Refining a nanobody against a Tegunavirus protein

The surface this nanobody covers runs from the end of a helix through a loop and onto the neighbouring strands, with acidic side chains around its edges. It belongs to the modifier of suppressor tRNAs from Tegunavirus, and the sequence used here may be only one domain of that protein.

Target sequence: MFNREDIVSVVLTQDEFEDILYNPSLTIVQKENTLPGFHLTSLYVYDSPESKKVSYSVYREITVDGAHYYKVR

Starting nanobody: QVQLVETGGGLVQAGGSLRLSCVASGGVSNIRNIGWFRQAPGKERDFVAGIRFRGNKLYYQDSVKGRFTISRDNAKNTVYLQMNSLKPEDTAVYYCKALVLVDEEYGLYPQVWGRGTLVTVSS

Predicted starting complex, target first:
Amino acid sequence: MFNREDIVSVVLTQDEFEDILYNPSLTIVQKENTLPGFHLTSLYVYDSPESKKVSYSVYREITVDGAHYYKVR
Amino acid sequence: QVQLVETGGGLVQAGGSLRLSCVASGGVSNIRNIGWFRQAPGKERDFVAGIRFRGNKLYYQDSVKGRFTISRDNAKNTVYLQMNSLKPEDTAVYYCKALVLVDEEYGLYPQVWGRGTLVTVSS
């Protein structure tokens, strides 16, 4: 891991997040993290089924303030 | 609670056609997509074609585009895979898979698989 400026997050709409979540052709590992007042759904999208390299990830973060969606590469 | 059953597999000569059916039962209103996958002997299970229910968006592996067509009959809770111009390389067990929304607030989207149906394409 080399440079923090190479990490880019982009705000997504709910529809953009769902386009990834519900796309049956993508290779995705889904993880959930739940704490009081906080729920994070993480989708790790891989370059190929055999790759250990994540191409990008998308998130749904649910807090008391509502749902927020973003993409990280 | 969601269950999927594949039917329509069988033996067909190269150049022939088959139509597979993925019949869904139980909590079907919670299904968000259905995809077809296939597994040839000694190989991993690969994506073939899929449909996202909201918007009826269709997805195809490049090797089946123009030959296979996915479609949906909501009244019968069934997704079809029409397979035309079949090749020996299409020989595999075909599975359907559903992504099911159980709890939107907590992000629970389990995947449900059918038992599979064998397609054999002879040369």
């Amino acid at each position: 891991m080399f440079n923090r400026e190479d990490i880019v997050s982009v705000v997504l709409t709910q529809d953009e997040f769902e386009d990834i979540l519900y796309n049956p052709s993508l290779t995705i590992v889904q993880k959930e993290n739940t704490l009081p007042g906080f729920h994070l759904t993480s989708l790790y999208v891989y370059d190929s089924p055999e790759s250990k390299k994540v191409s990008y990830s998308v998130y749904r973060e649910i807090t008391v303030d509502g749902a927020h969606y973003y993409k990280v590469r | 609670q969601v269950q999927l059953v594949e039917t329509g597999g069988g033996l067909v000569q190269a150049g022939g056609s088959l139509r597979l059916s993925c019949v869904a039962s139980g909590g079907v209103s919670n299904i968000r997509n259905i995809g077809w996958f296939r597994q040839a002997p000694g190989k991993e299970r690969d994506f073939v074609a899929g449909i996202r229910f909201r918007g009826n968006k269709l997805y195809y592996q490049d090797s089946v585009k123009g030959r296979f067509t996915i479609s949906r009959d909501n009244a019968k809770n069934t997704v079809y895979l029409q397979m035309n111009s079949l090749k020996p390389e299409d020989t595999a067990v075909y599975y359907c898979k559903a992504l099911v929304l159980v709890d939107e607030e907590y992000g629970l989207y389990p995947q449900v698989w059918g038992r599979g149906t064998l397609v054999t394409v002879s040369s």

All structures, and all verdicts on whether a replacement strengthens, weakens or maintains binding, come from computation rather than experiment. Residues are numbered sequentially along each chain, without an antibody numbering scheme. Each round makes one replacement in the nanobody and compares the result with the parent sequence, meaning the best design so far.

The first round is E105D in CDR3, where the glutamate only grazes the target's H39 and I62. Binding is predicted to stay about the same. The shorter aspartate still brushes H39, and the contact it gives up was probably too light to matter.

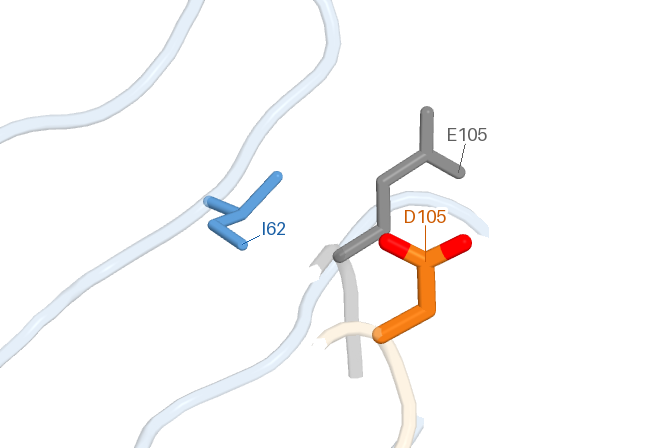
E105D near the target's I62, with the old side chain in gray, the new one in orange and the target's residues in blue. Throughout, dashed lines are the polar contacts of just the one model drawn; some don't hold up in repeat predictions, and the text doesn't count them.

Next door, Y106N replaces a tyrosine in faint contact with the target's E32 and H39. This variant is predicted to bind much like its parent. The asparagine rests against H39 with no evident benefit, which suggests that the aromatic ring contributes little here.

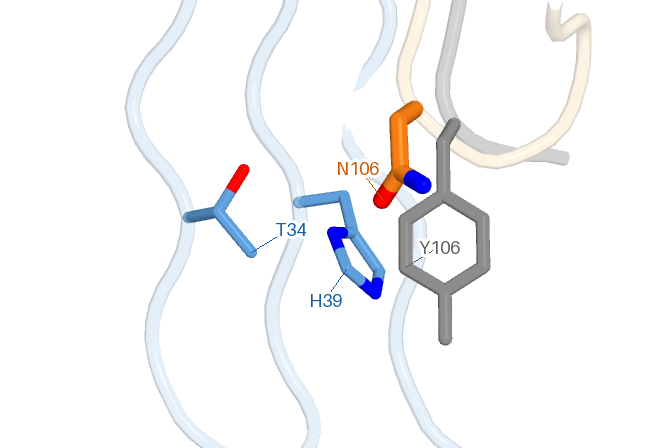
Y106N with the target's T34 and H39.

G50T adds a side chain in CDR2, at a glycine lying just within reach of the target's P24. The nanobody is predicted to bind far worse, and no reliable bound arrangement emerges. Glycine has only a hydrogen for a side chain, so a branched threonine may crowd the space that P24 needs.

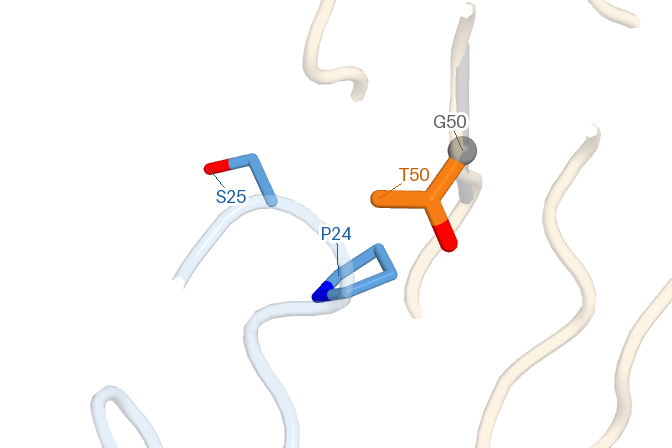
G50T, with the variant laid onto the earlier design's pose, beside the target's P24 and S25.

G50L puts a larger, purely hydrophobic residue at the same light contact with P24. It too is predicted to bind far worse, and its placement on the target is uncertain. Since a polar and a nonpolar side chain both fare badly, lack of room is the likeliest explanation.

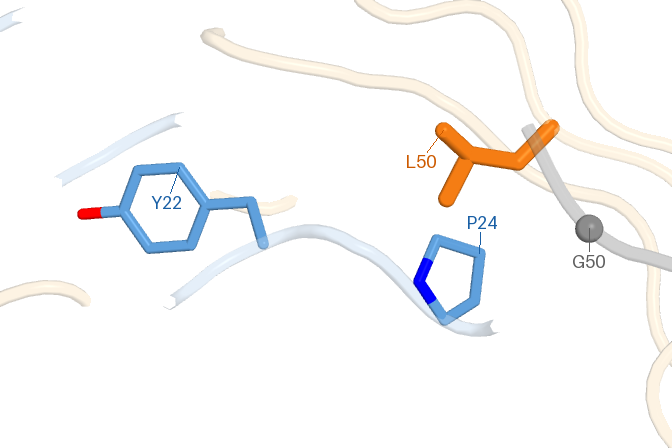
G50L with the target's Y22 and P24.

In CDR1, N33G removes an asparagine that hydrogen-bonds to the backbone of the target's Y22 and lies against P24. Far worse binding is predicted, with no dependable model of the complex. Glycine can supply neither the side-chain hydrogen bond nor the packing, so the asparagine probably helps fix the binder at the end of the helix.

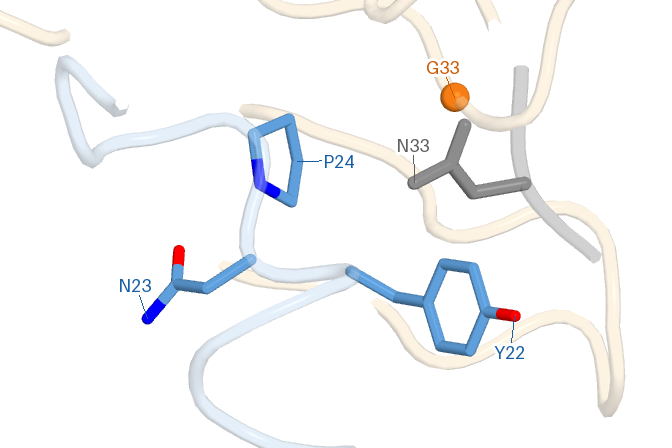
N33G with the target's Y22, N23 and P24.

R32I changes the adjacent arginine, which leans on the target's Y22. Predicted binding hardly moves. Isoleucine also meets Y22, suggesting that this contact needs a hydrocarbon surface more than a charge. Elsewhere, the binder's F37, E44 and R45 pick up contacts with the target's P49, S48 and E50 respectively, without a net gain.

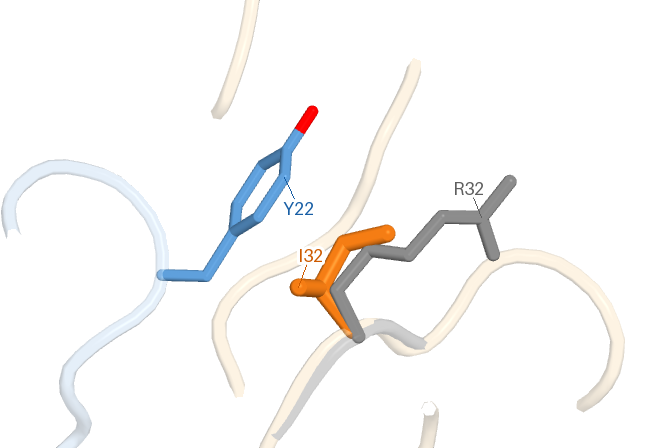
R32I beside the target's Y22, with the old binder laid onto the new pose.

Back in CDR2, K57R replaces a lysine that only just reaches the target's D19. The two versions are predicted to bind about equally. Arginine makes no lasting contact with the target, and there was apparently little to lose.

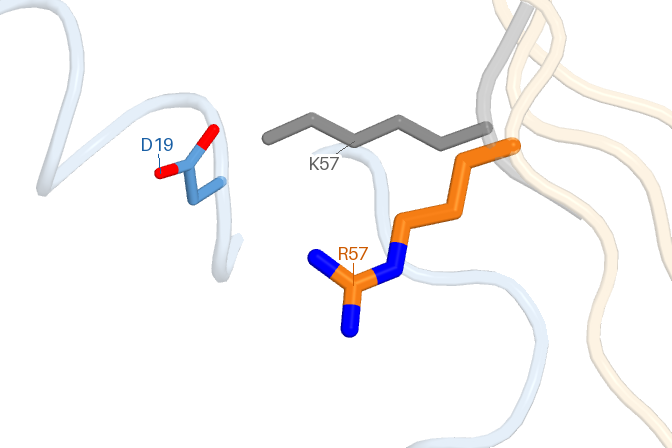
K57R with the target's D19.

Y106R returns to the tyrosine that skims the target's E32 and H39. No real change in binding is predicted. Although arginine could pair with an acid, it merely brushes E32. As with asparagine, the result points to a tolerant position at the edge of the interface.

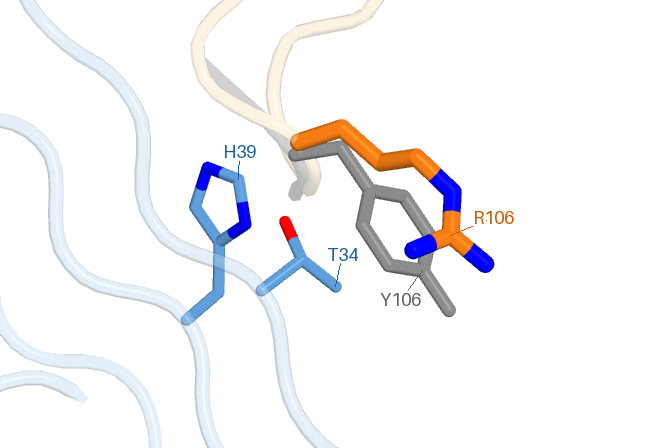
Y106R with the target's T34 and H39.

R54K alters a CDR2 arginine that forms salt bridges with the target's D15 and E18. The lysine version is predicted to bind better and becomes the parent sequence. It keeps the bridge to D15 and lets go of E18. These contacts do not explain the gain, but they do show that more salt bridges need not mean better predicted binding.

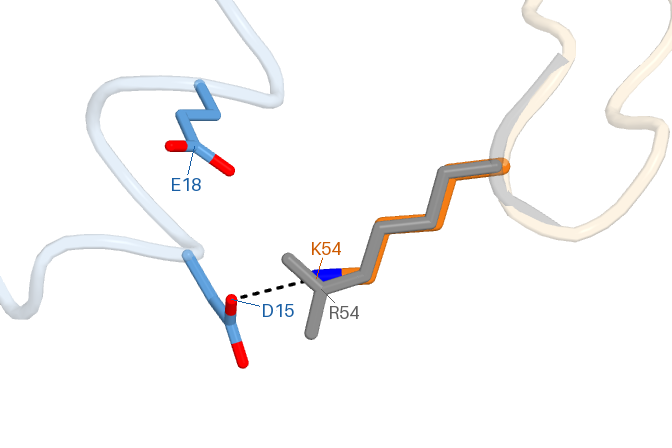
R54K with the target's D15 and E18.

E104R reverses a charge in CDR3. The glutamate sits near the target's similarly charged E18, while its backbone hydrogen-bonds to the target's R60. The variant is predicted to bind about as well as the parent. Arginine keeps the backbone bond and forms a salt bridge with E18. That looks attractive, but a charge pair exposed to water often yields little, which may be the case here.

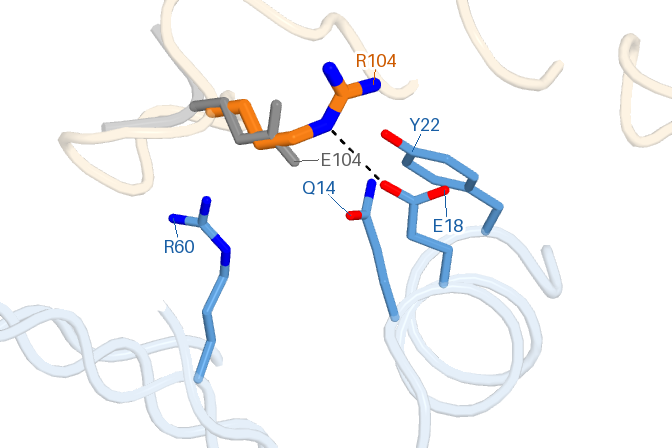
E104R with the target's Q14, E18, Y22 and R60.

R52T shortens a CDR2 arginine that bridges to the target's E18 and D19 and packs against Y22. Binding is predicted to hold steady. Threonine retains only the Y22 contact, while the binder's K57 now pairs with D19. The arginine's salt bridges seem dispensable, perhaps because K57 partly stands in for them.

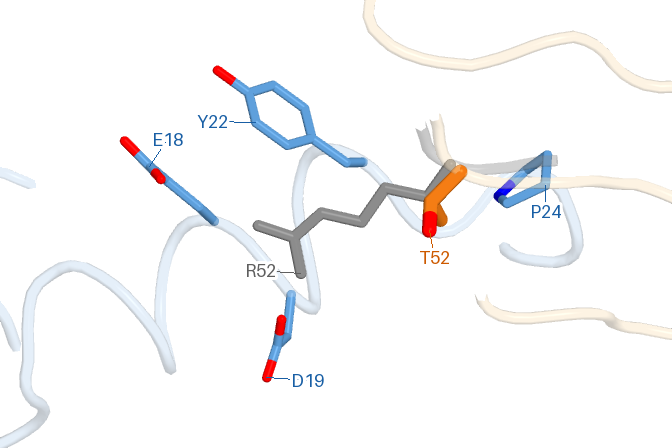
R52T with the target's E18, D19, Y22 and P24.

E104A strips the charge from the glutamate near the target's E18, whose backbone bonds to R60. Again the prediction is for similar binding. Alanine preserves the backbone bond, and the binder's Y106 slips off the target's H39. The like charges at 104 and E18 were probably costing little.

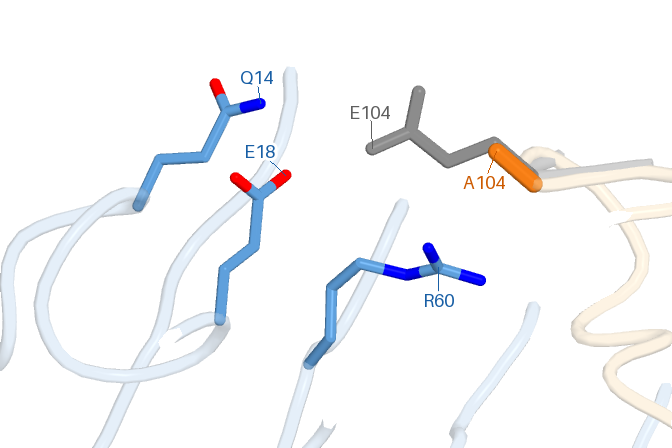
E104A with the target's Q14, E18 and R60.

E104D keeps the charge near E18 and R60 but shortens the side chain. The nanobody is predicted to bind neither better nor worse. Aspartate adds a salt bridge to R60 alongside the backbone bond, while the binder's K54 loses its bridge to the target's D15. Every residue tried at 104 keeps that backbone bond, which may be why the side chain makes so little difference.

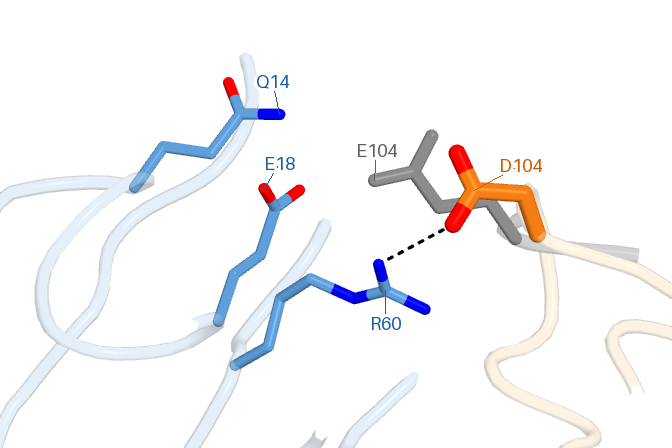
E104D with the target's Q14, E18 and R60.

R32K revisits the CDR1 arginine resting on the target's Y22. Predicted binding is essentially unchanged. Lysine packs there too, so arginine, isoleucine and lysine all seem to offer enough hydrocarbon for the contact.

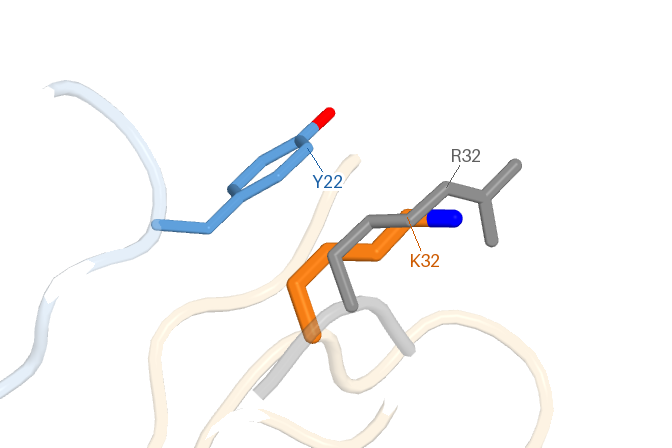
R32K with the target's Y22.

R52Y puts an aromatic ring in place of the arginine that pairs with the target's E18 and D19 and touches Y22. Better binding is predicted, and this variant takes over as the parent sequence. The tyrosine packs against both D19 and Y22. The binder's K57 and E104 gain salt bridges to the target's D19 and R60 respectively, and the backbone of E105 bonds to the target's H39, although L99 loses contact with the target's L21. Threonine also let K57 reach D19 without a predicted gain, so the broad ring is the more plausible source of the improvement.

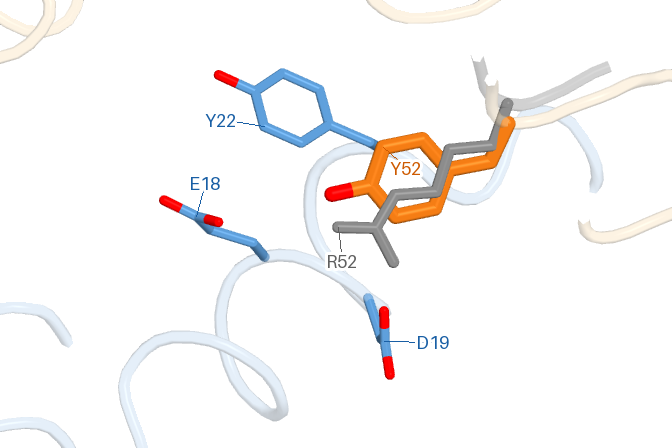
R52Y with the target's E18, D19 and Y22.

P110V replaces a CDR3 proline that has no persistent contact with the target. The variant is predicted to bind better and is carried forward as the parent sequence. Valine makes no steady contact either, but the whole binder shifts. Its N33 gains packing on the target's P24, and its F37 on S25 and P49, while its D46 is no longer close to the like-charged E50 of the target. In exchange, Y52 leaves D19 and K54 loses its bridge to D15. Proline restricts the backbone, so removing it may let CDR3 settle into a shape that seats the framework better.

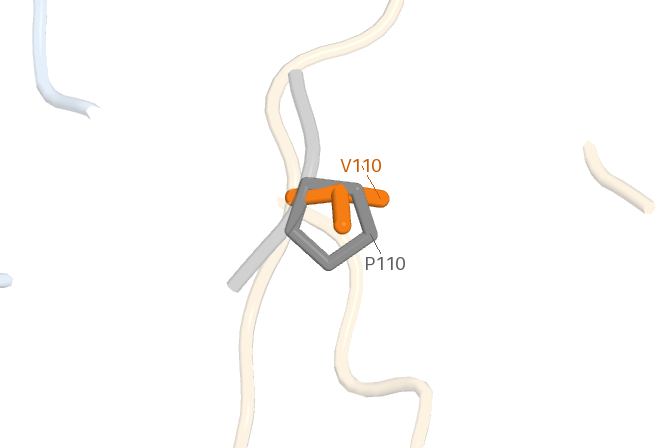
P110V, with the old binder laid onto the new pose and no target residue close enough to be drawn.

Y52R restores arginine in this new setting, where the tyrosine packs on the target's Y22. The reversion is predicted to bind worse, so tyrosine stays. Arginine still touches Y22 and regains a salt bridge with D19. Tyrosine now leads arginine in both backgrounds, which supports the idea that a ring beside Y22 is worth more than the charge pairing.

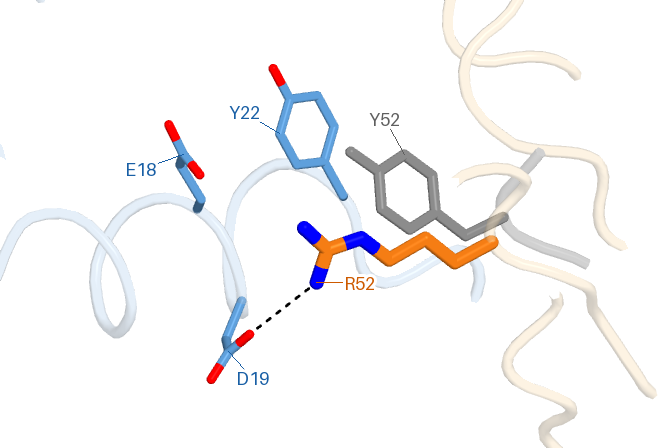
Y52R with the target's E18, D19 and Y22.

At the base of CDR3, K97R replaces a lysine that hydrogen-bonds to the backbone of the target's P24 and L26. Binding is predicted to be comparable. Arginine keeps those bonds and adds one to T27, but the binder's F37 leaves the target's S25 and its Q39 loses a hydrogen bond to the target's E50. The gain and the losses may cancel.

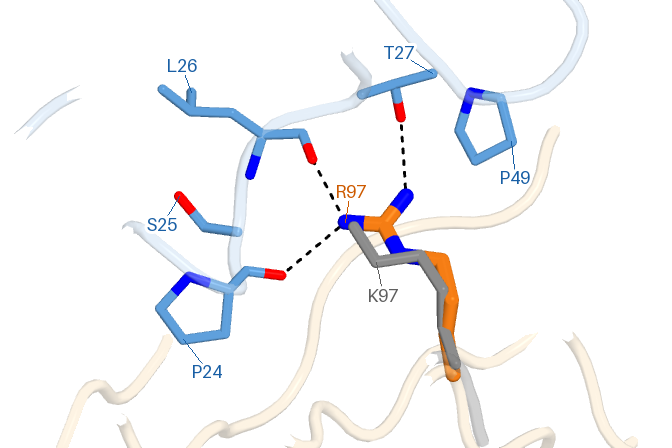
K97R with the target's P24, S25, L26, T27 and P49.

F53Y adds a hydroxyl to a CDR2 phenylalanine that has no stable contact with the target. This variant is predicted to bind far worse. The tyrosine has no stable contact either, yet the binder's Q39, E44 and Q111 lose interactions with the target's E50, S48 and L26 respectively. The hydroxyl may disturb the loop and thereby the seating of the binder, but nothing local accounts for so large an effect.

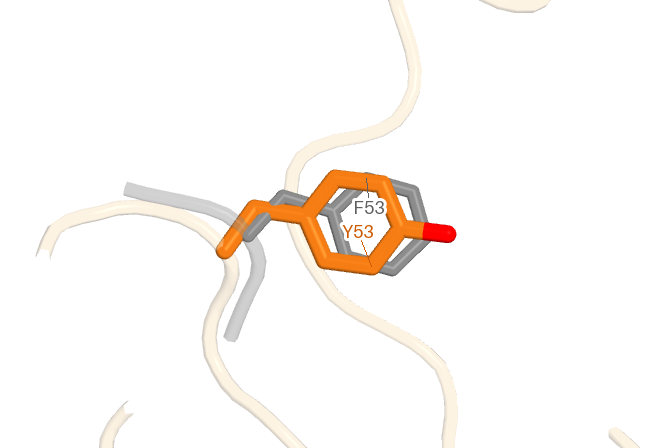
F53Y, with no target residue close enough to be drawn.

The best design overall carries R54K, R52Y and P110V. It is predicted to bind far better than the starting nanobody, although its modelled interface is only moderately certain.

Final nanobody: QVQLVETGGGLVQAGGSLRLSCVASGGVSNIRNIGWFRQAPGKERDFVAGIYFKGNKLYYQDSVKGRFTISRDNAKNTVYLQMNSLKPEDTAVYYCKALVLVDEEYGLYVQVWGRGTLVTVSS

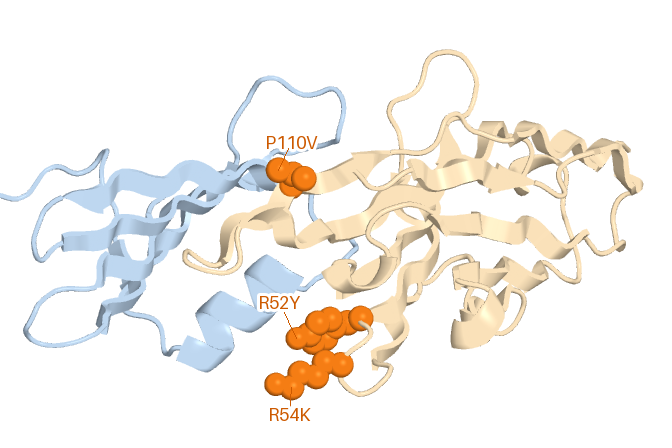
The final complex, with the target in pale blue, the binder in pale orange and the side chains that differ from the start as orange spheres.

The predictions favor a close fit around the target's Y22 and P24. On the binder, that means keeping glycine at 50 and the hydrogen-bonding asparagine at 33, and choosing tyrosine at 52. L99 and Y109 also pack against Y22, while F47 and Y59 lie against P24. Further along, the binder's K97 and Q111 hydrogen-bond to the target's backbone, with arginine an acceptable alternative at 97, and the backbones of G107 and Y109 bond to the target's Q30. Framework residues F37, Q39, E44, R45 and W113 cover the target's loop from S48 to E50. Apart from K97, these supporting residues were not varied, so their roles rest on the modelled structure alone.

The predictions also favor lysine over arginine at binder position 54 and valine over proline at 110, while 32, 57 and 104 to 106 tolerate the replacements tried. They argue against adding bulk at 50, removing the side chain at 33 or putting tyrosine at 53. They give little reason to chase salt bridges with the target's acidic helix, where added charge pairs bring no predicted gain.